The target is a DUF190 domain-containing protein from Rhodanobacteraceae, possibly represented here by a single domain. Its site combines a strand surface bearing aromatic, aliphatic and charged side chains with neighbouring loops and a short helical segment. The binder is a 68-residue minibinder that meets this site with two helices.

Target sequence: MEGFRILFFTQEDRKIHGDTVGQWILQKARELGAEGGTLTVDGAGFGHGGKMHSASFFEMADRPVTVSVVTDEATCNALMAAMAAENVDVFYARSEVEYGRLDGGGNEKVSAEKSR

Starting binder sequence: MIEFKFKVRNLDELAAQFSQAMLEAREAIEGLSPEERKRKSDEFNDEILAALGEALRTGKLVTLRLED

Here is the predicted structure of the unmutated complex.
Amino acid sequence: MEGFRILFFTQEDRKIHGDTVGQWILQKARELGAEGGTLTVDGAGFGHGGKMHSASFFEMADRPVTVSVVTDEATCNALMAAMAAENVDVFYARSEVEYGRLDGGGNEKVSAEKSR
Amino acid sequence: MIEFKFKVRNLDELAAQFSQAMLEAREAIEGLSPEERKRKSDEFNDEILAALGEALRTGKLVTLRLED
Repeated sequence: MEGFRILFFTQEDRKIHGDTVGQWILQKARELGAEGGTLTVDGAGFGHGGKMHSASFFEMADRPVTVSVVTDEATCNALMAAMAAENVDVFYARSEVEYGRLDGGGNEKVSAEKSR
Repeated sequence: MIEFKFKVRNLDELAAQFSQAMLEAREAIEGLSPEERKRKSDEFNDEILAALGEALRTGKLVTLRLED
């Protein structure tokens, strides 16, 4: 199967219709039939000085958010169109990918596997 | 002032450098008022992503300087 891996980059506090932009994108991708997706929020870490960021820092709601989805071409186009229709202003980067399920030696050969 | 040097060859490097840069930038503004932190964080997000996008598009080293 050929398709796309798409990353969207935003912040936790950016909103659309009461949802964060990241959650909105993830939910929309699922509704449109994306093969899969994840939302990542960085909650803790340290910089060059070694000073640890505490969990309380996340209360600022400005943590970096990355949404990753895998889609076929039709679903990718539908997702981009849905975002454009809502005027979602989000940075994205995309690459072509091949995806599928490994046959593990034929244990599931009762029927053809659907593409994912 | 905070300085980043980005060299980005693929989406995985883009995502990792975005998160690392944002976490470092947030540390630099921890001492500001909540309103100023939010405004600076929004500015940093946009500037970091623009620099990372340029680094990905060109394949070249991009230097970004943020004023904190």

All structures and effects on binding described here come from computational prediction, not from experiment. Each candidate is compared with the baseline, the best design up to that point, and all replacements are in the binder.

The first candidate changes arginine 26 to leucine, and the predicted effect is positive. In the first helix, Arg26 lies against target Phe57, Asp62 and Arg63 and forms a salt bridge with Asp62, whereas leucine only touches Asp62. The salt bridge is evidently dispensable, perhaps because a compact side chain costs less to immobilise. Leu26 enters the baseline.

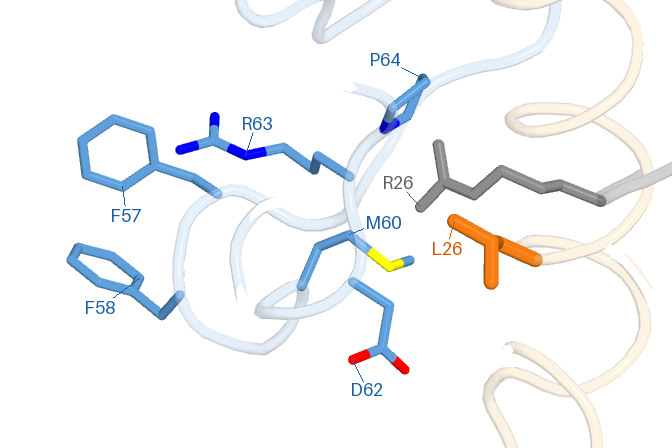
Arginine 26 to leucine near target Phe57, Asp62 and Arg63, with the old side chain in gray, the new one in orange and target residues in blue. These views use one predicted model apiece and draw its polar contacts as dashes; a bond that most other predictions lack is treated as absent in the text.

Changing leucine 23 to histidine and glutamate 27 to glycine gives a much poorer predicted binder. His23 still meets the target loop around Asp42, but Gly27 gives up a hydrogen bond to target His53. Glycine may also loosen the first helix, although the two effects cannot be separated.

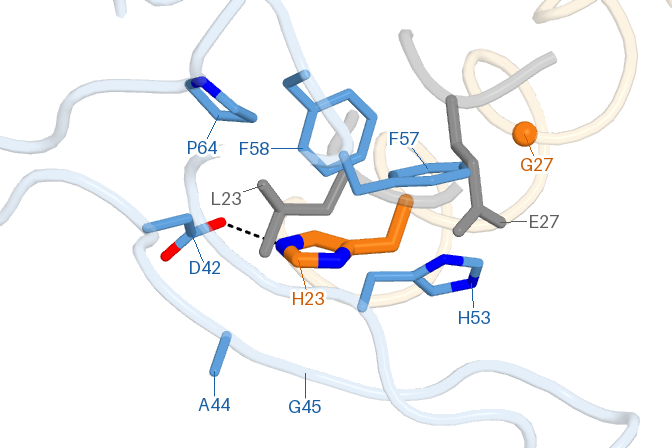
Leucine 23 to histidine and glutamate 27 to glycine, with target Asp42, His53, Phe57 and Phe58.

With aspartate 12 to alanine and leucine 56 to glycine, the predicted effect is strongly negative, and the binder cannot be placed reliably. Asp12 had formed a salt bridge with target Arg5, while Leu56 only grazed target Ala93. Either the missing charge or a glycine destabilising the second helix could be responsible.

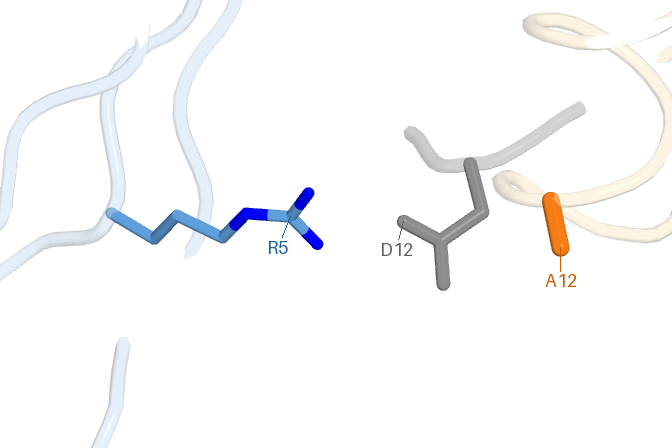
Aspartate 12 to alanine beside target Arg5, with the candidate superimposed on the earlier pose.

The pairing of leucine 23 to isoleucine with glutamate 24 to alanine is about neutral in the prediction, so the baseline stands. Ile23 keeps the contacts with target Asp42, Gly43, Ala44 and Pro64, and Ala24 still touches target His53. This patch appears to accept a similar aliphatic group at 23.

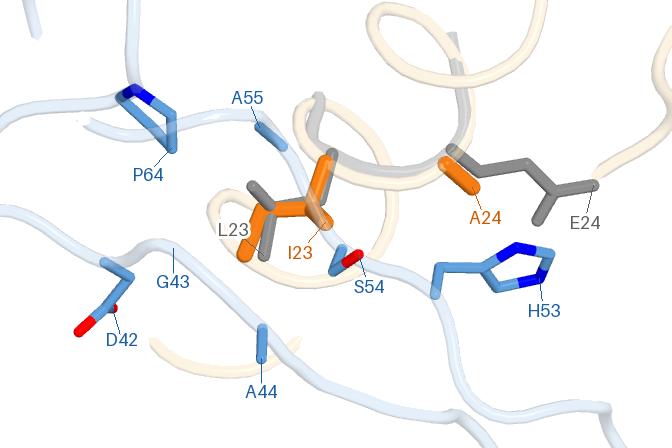
Leucine 23 to isoleucine and glutamate 24 to alanine, with target Asp42, Ala44, His53 and Pro64.

Leucine 49 to phenylalanine, in the second helix, makes a poorer predicted binder. Both side chains rest on target Phe9 and Phe91, so the contacts offer no clear explanation. Leucine's shape may simply fit these rings better.

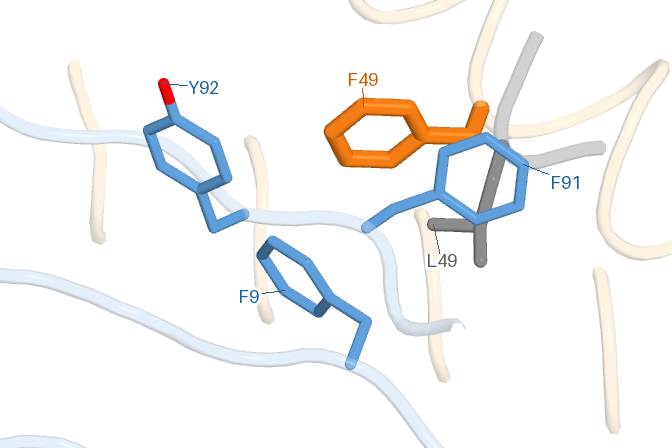
Leucine 49 to phenylalanine, with target Phe9, Phe91 and Tyr92.

The predicted effect of leucine 11 to proline together with leucine 23 to serine is negative. Leu11 spans target Leu7, Ala93, Arg94 and Ser95, of which proline retains only Ala93, and Ser23 hardly reaches the target. Both replacements remove nonpolar packing, which plausibly accounts for the decline.

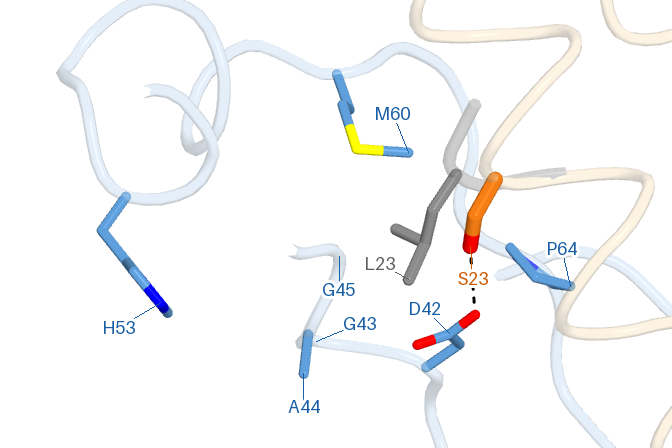
Leucine 23 to serine, with target Asp42, Met60 and Pro64.

Arginine 37 to histidine leaves predicted binding essentially unchanged and is not retained. In the second helix, histidine forms a hydrogen bond to target Asp62 where arginine had no consistent partner. Such a bond may do little more than replace one with water.

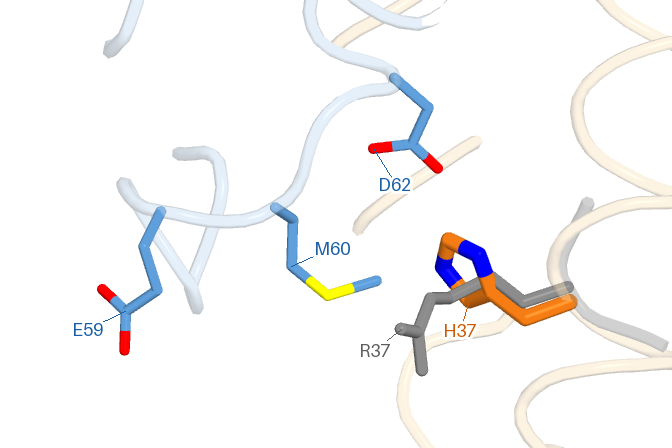
Arginine 37 to histidine, with target Glu59, Met60 and Asp62.

A candidate combining leucine 11 to alanine with leucine 49 to methionine is a far poorer predicted binder. Ala11 reaches only target Leu7, while Met49 stays on target Phe9 and Phe91. New hydrogen bonds from binder Glu24 and Glu27 to the target loop do not compensate. Lost packing at 11 is a likely cause, though methionine may contribute.

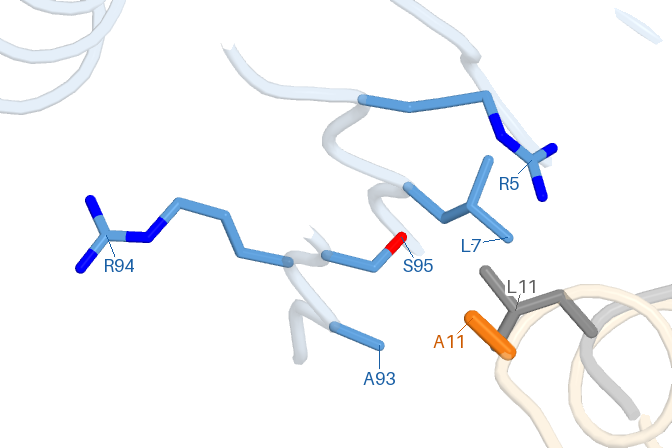
Leucine 11 to alanine, with target Leu7, Ala93, Arg94 and Ser95.

For phenylalanine 18 to isoleucine, the predicted effect is strongly negative. Phe18 extends from the first helix to target Phe9 and Pro64, and with isoleucine no dependable binding arrangement emerges. Hydrophobicity alone seems insufficient here, and the shorter, branched side chain may lack the necessary reach.

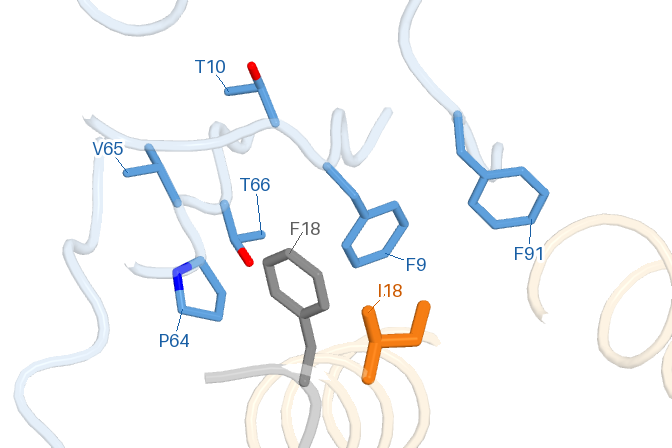
Phenylalanine 18 to isoleucine, with target Phe9, Thr10, Pro64 and Val65.

Lysine 7 to arginine has no appreciable predicted effect, and the baseline is kept. This loop position has no persistent contact with the target in either form, and its charge is conserved.

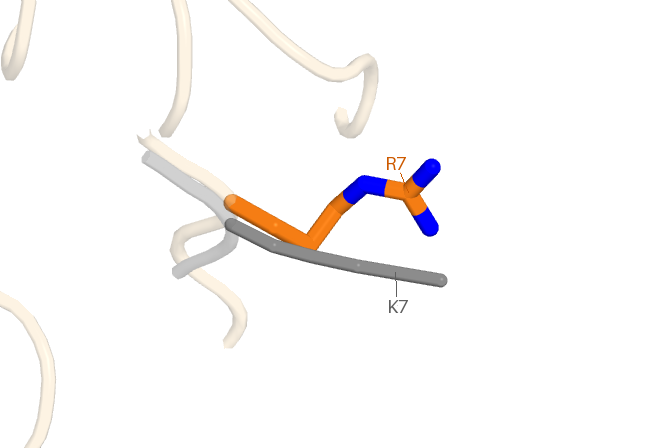
Lysine 7 to arginine, with no target residue near enough to be drawn.

Leucine 11 to phenylalanine and glutamate 27 to methionine together yield a much poorer predicted binder. Phe11 touches the same target residues as leucine, and Met27 exchanges the hydrogen bond to target His53 for packing on His53 and Phe58. Binder Ala15 loses target Phe9 and binder Met22 loses target Gln11, suggesting that the helix is displaced, possibly by the larger ring.

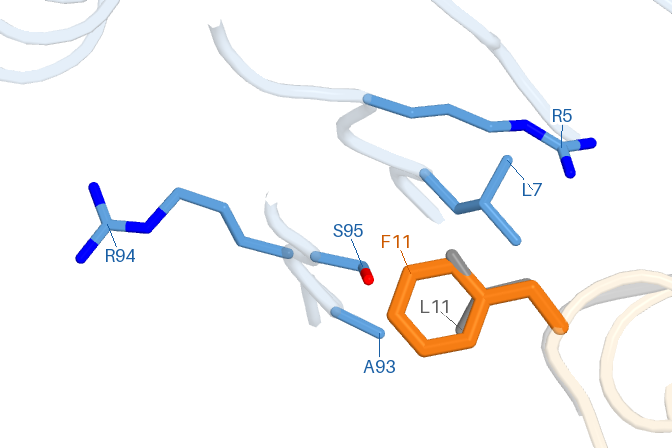
Leucine 11 to phenylalanine, with target Leu7, Ala93, Arg94 and Ser95.

When leucine 14 to tryptophan accompanies phenylalanine 18 to leucine, the predicted effect is again strongly negative. Both original residues lie on target Phe9, and the candidate has no reliable pose. Tryptophan may crowd this surface, or leucine may fall short as isoleucine seems to.

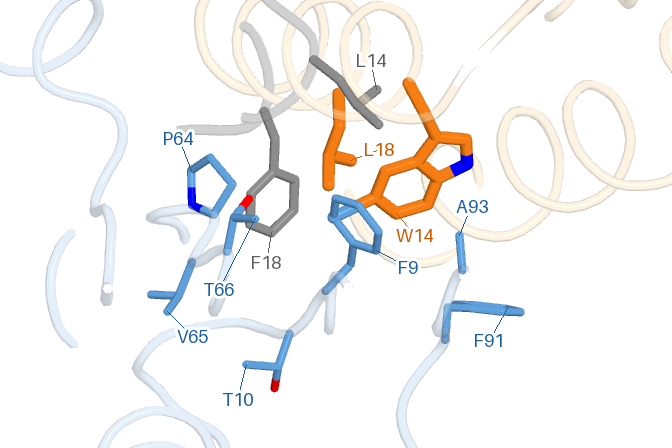
Leucine 14 to tryptophan and phenylalanine 18 to leucine, with target Phe9, Pro64 and Phe91.

The next candidate carries phenylalanine 18 to arginine and glutamate 67 to asparagine, and it is a better predicted binder. Arg18 preserves the packing on target Phe9 and Pro64 and adds hydrogen bonds to the backbone of target Thr10 and Val65. Its long chain and flat polar tip plausibly provide reach that isoleucine and leucine lack. Position 67 has no regular target contact, which points towards arginine without isolating it. Both replacements join the baseline.

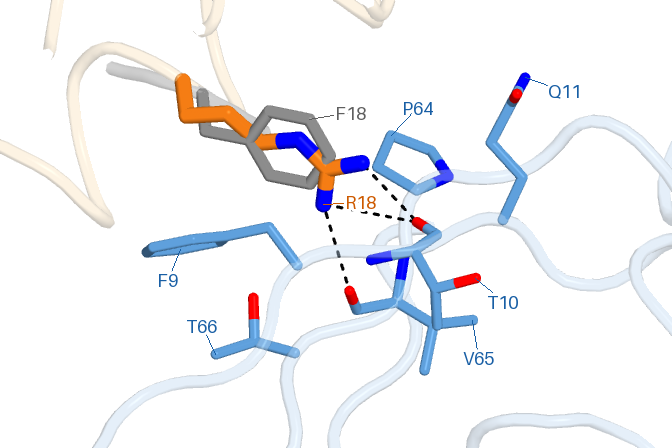
Phenylalanine 18 to arginine, with target Phe9, Thr10, Pro64 and Val65.

Combining glutamate 24 to threonine with leucine 49 to valine has a negative predicted effect. Thr24 loses touch with target His53, and Val49 keeps target Phe91 but no longer reaches Phe9. Since alanine was tolerated at 24 in an earlier pair, the shortened side chain at 49 is the likelier cause.

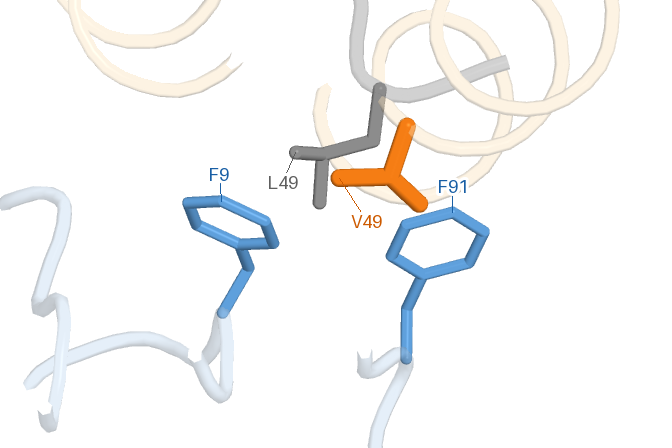
Leucine 49 to valine, with target Phe9 and Phe91.

For glutamate 27 to isoleucine with glycine 31 to asparagine, the predicted effect is positive. Ile27 trades the hydrogen bond to target His53 for packing on His53 and Phe57, and binder Leu23 shifts from target Asp42 towards Gly45, Phe46 and Phe57. Asn31, in a loop, has no stable target contact. A nonpolar cluster around Phe57 may explain the gain, though neither replacement is tested alone and the earlier candidate containing Met27 fared badly. Both are carried forward.

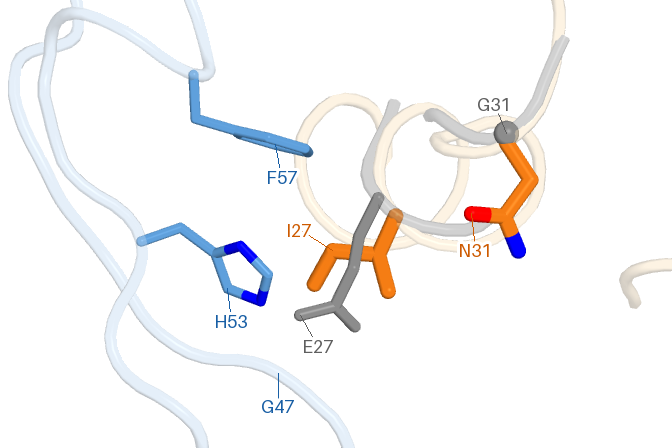
Glutamate 27 to isoleucine and glycine 31 to asparagine, with target Gly47, His53 and Phe57 and the old binder superimposed on the new pose.

Predicted binding is about the same after leucine 66 to methionine, which is not adopted. Neither side chain at this strand position engages the target consistently.

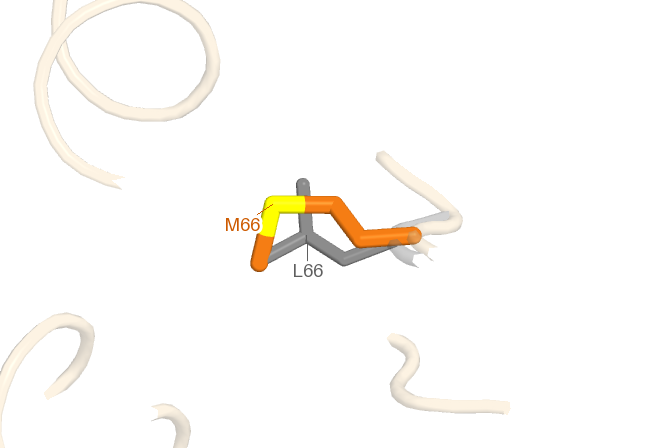
Leucine 66 to methionine, with no target residue within drawing distance.

The best design overall therefore carries Arg18, Leu26, Ile27, Asn31 and Asn67. It is a far better predicted binder than the starting design, and its interface is modelled with confidence.

Final binder sequence: MIEFKFKVRNLDELAAQRSQAMLEALIAIENLSPEERKRKSDEFNDEILAALGEALRTGKLVTLRLND

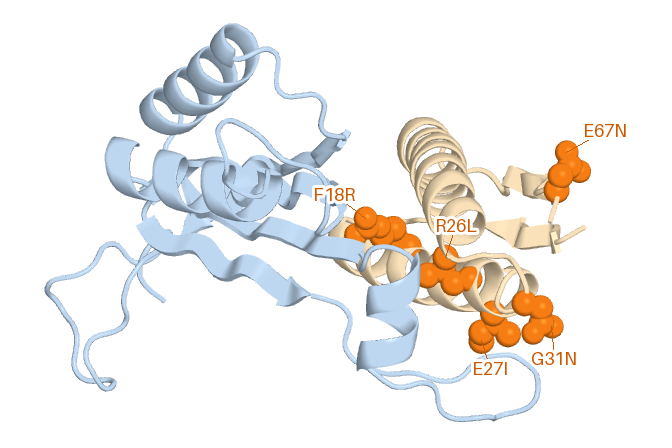
The final complex, with the target in pale blue, the binder in pale orange and side chains that differ from the start as orange spheres.

On the target's strands, the predictions favor closely fitted nonpolar side chains: Leu11 against target Leu7 and Ala93, Leu14 and Ala15 on target Phe9, and Leu49 across target Phe9 and Phe91. Position 18 appears to need enough reach to span target Phe9 and Pro64, and the best design uses arginine, which also bonds to the target backbone. Further along the first helix, aliphatic Leu23, Leu26 and Ile27 gather around target Phe57. Binder Asp12, Lys38 and Asp46 pair with target Arg5, Asp13 and Arg14 respectively, although none of these salt bridges is tested in isolation.

The predictions disfavor shorter aliphatic residues at 18 and departures from leucine at 11 or 49, whether larger or smaller. They also weigh against histidine or serine at 23 and glycine within the helices, though much of this evidence comes from paired replacements. Conservative changes away from the interface, and an added hydrogen bond from position 37, bring no clear predicted benefit.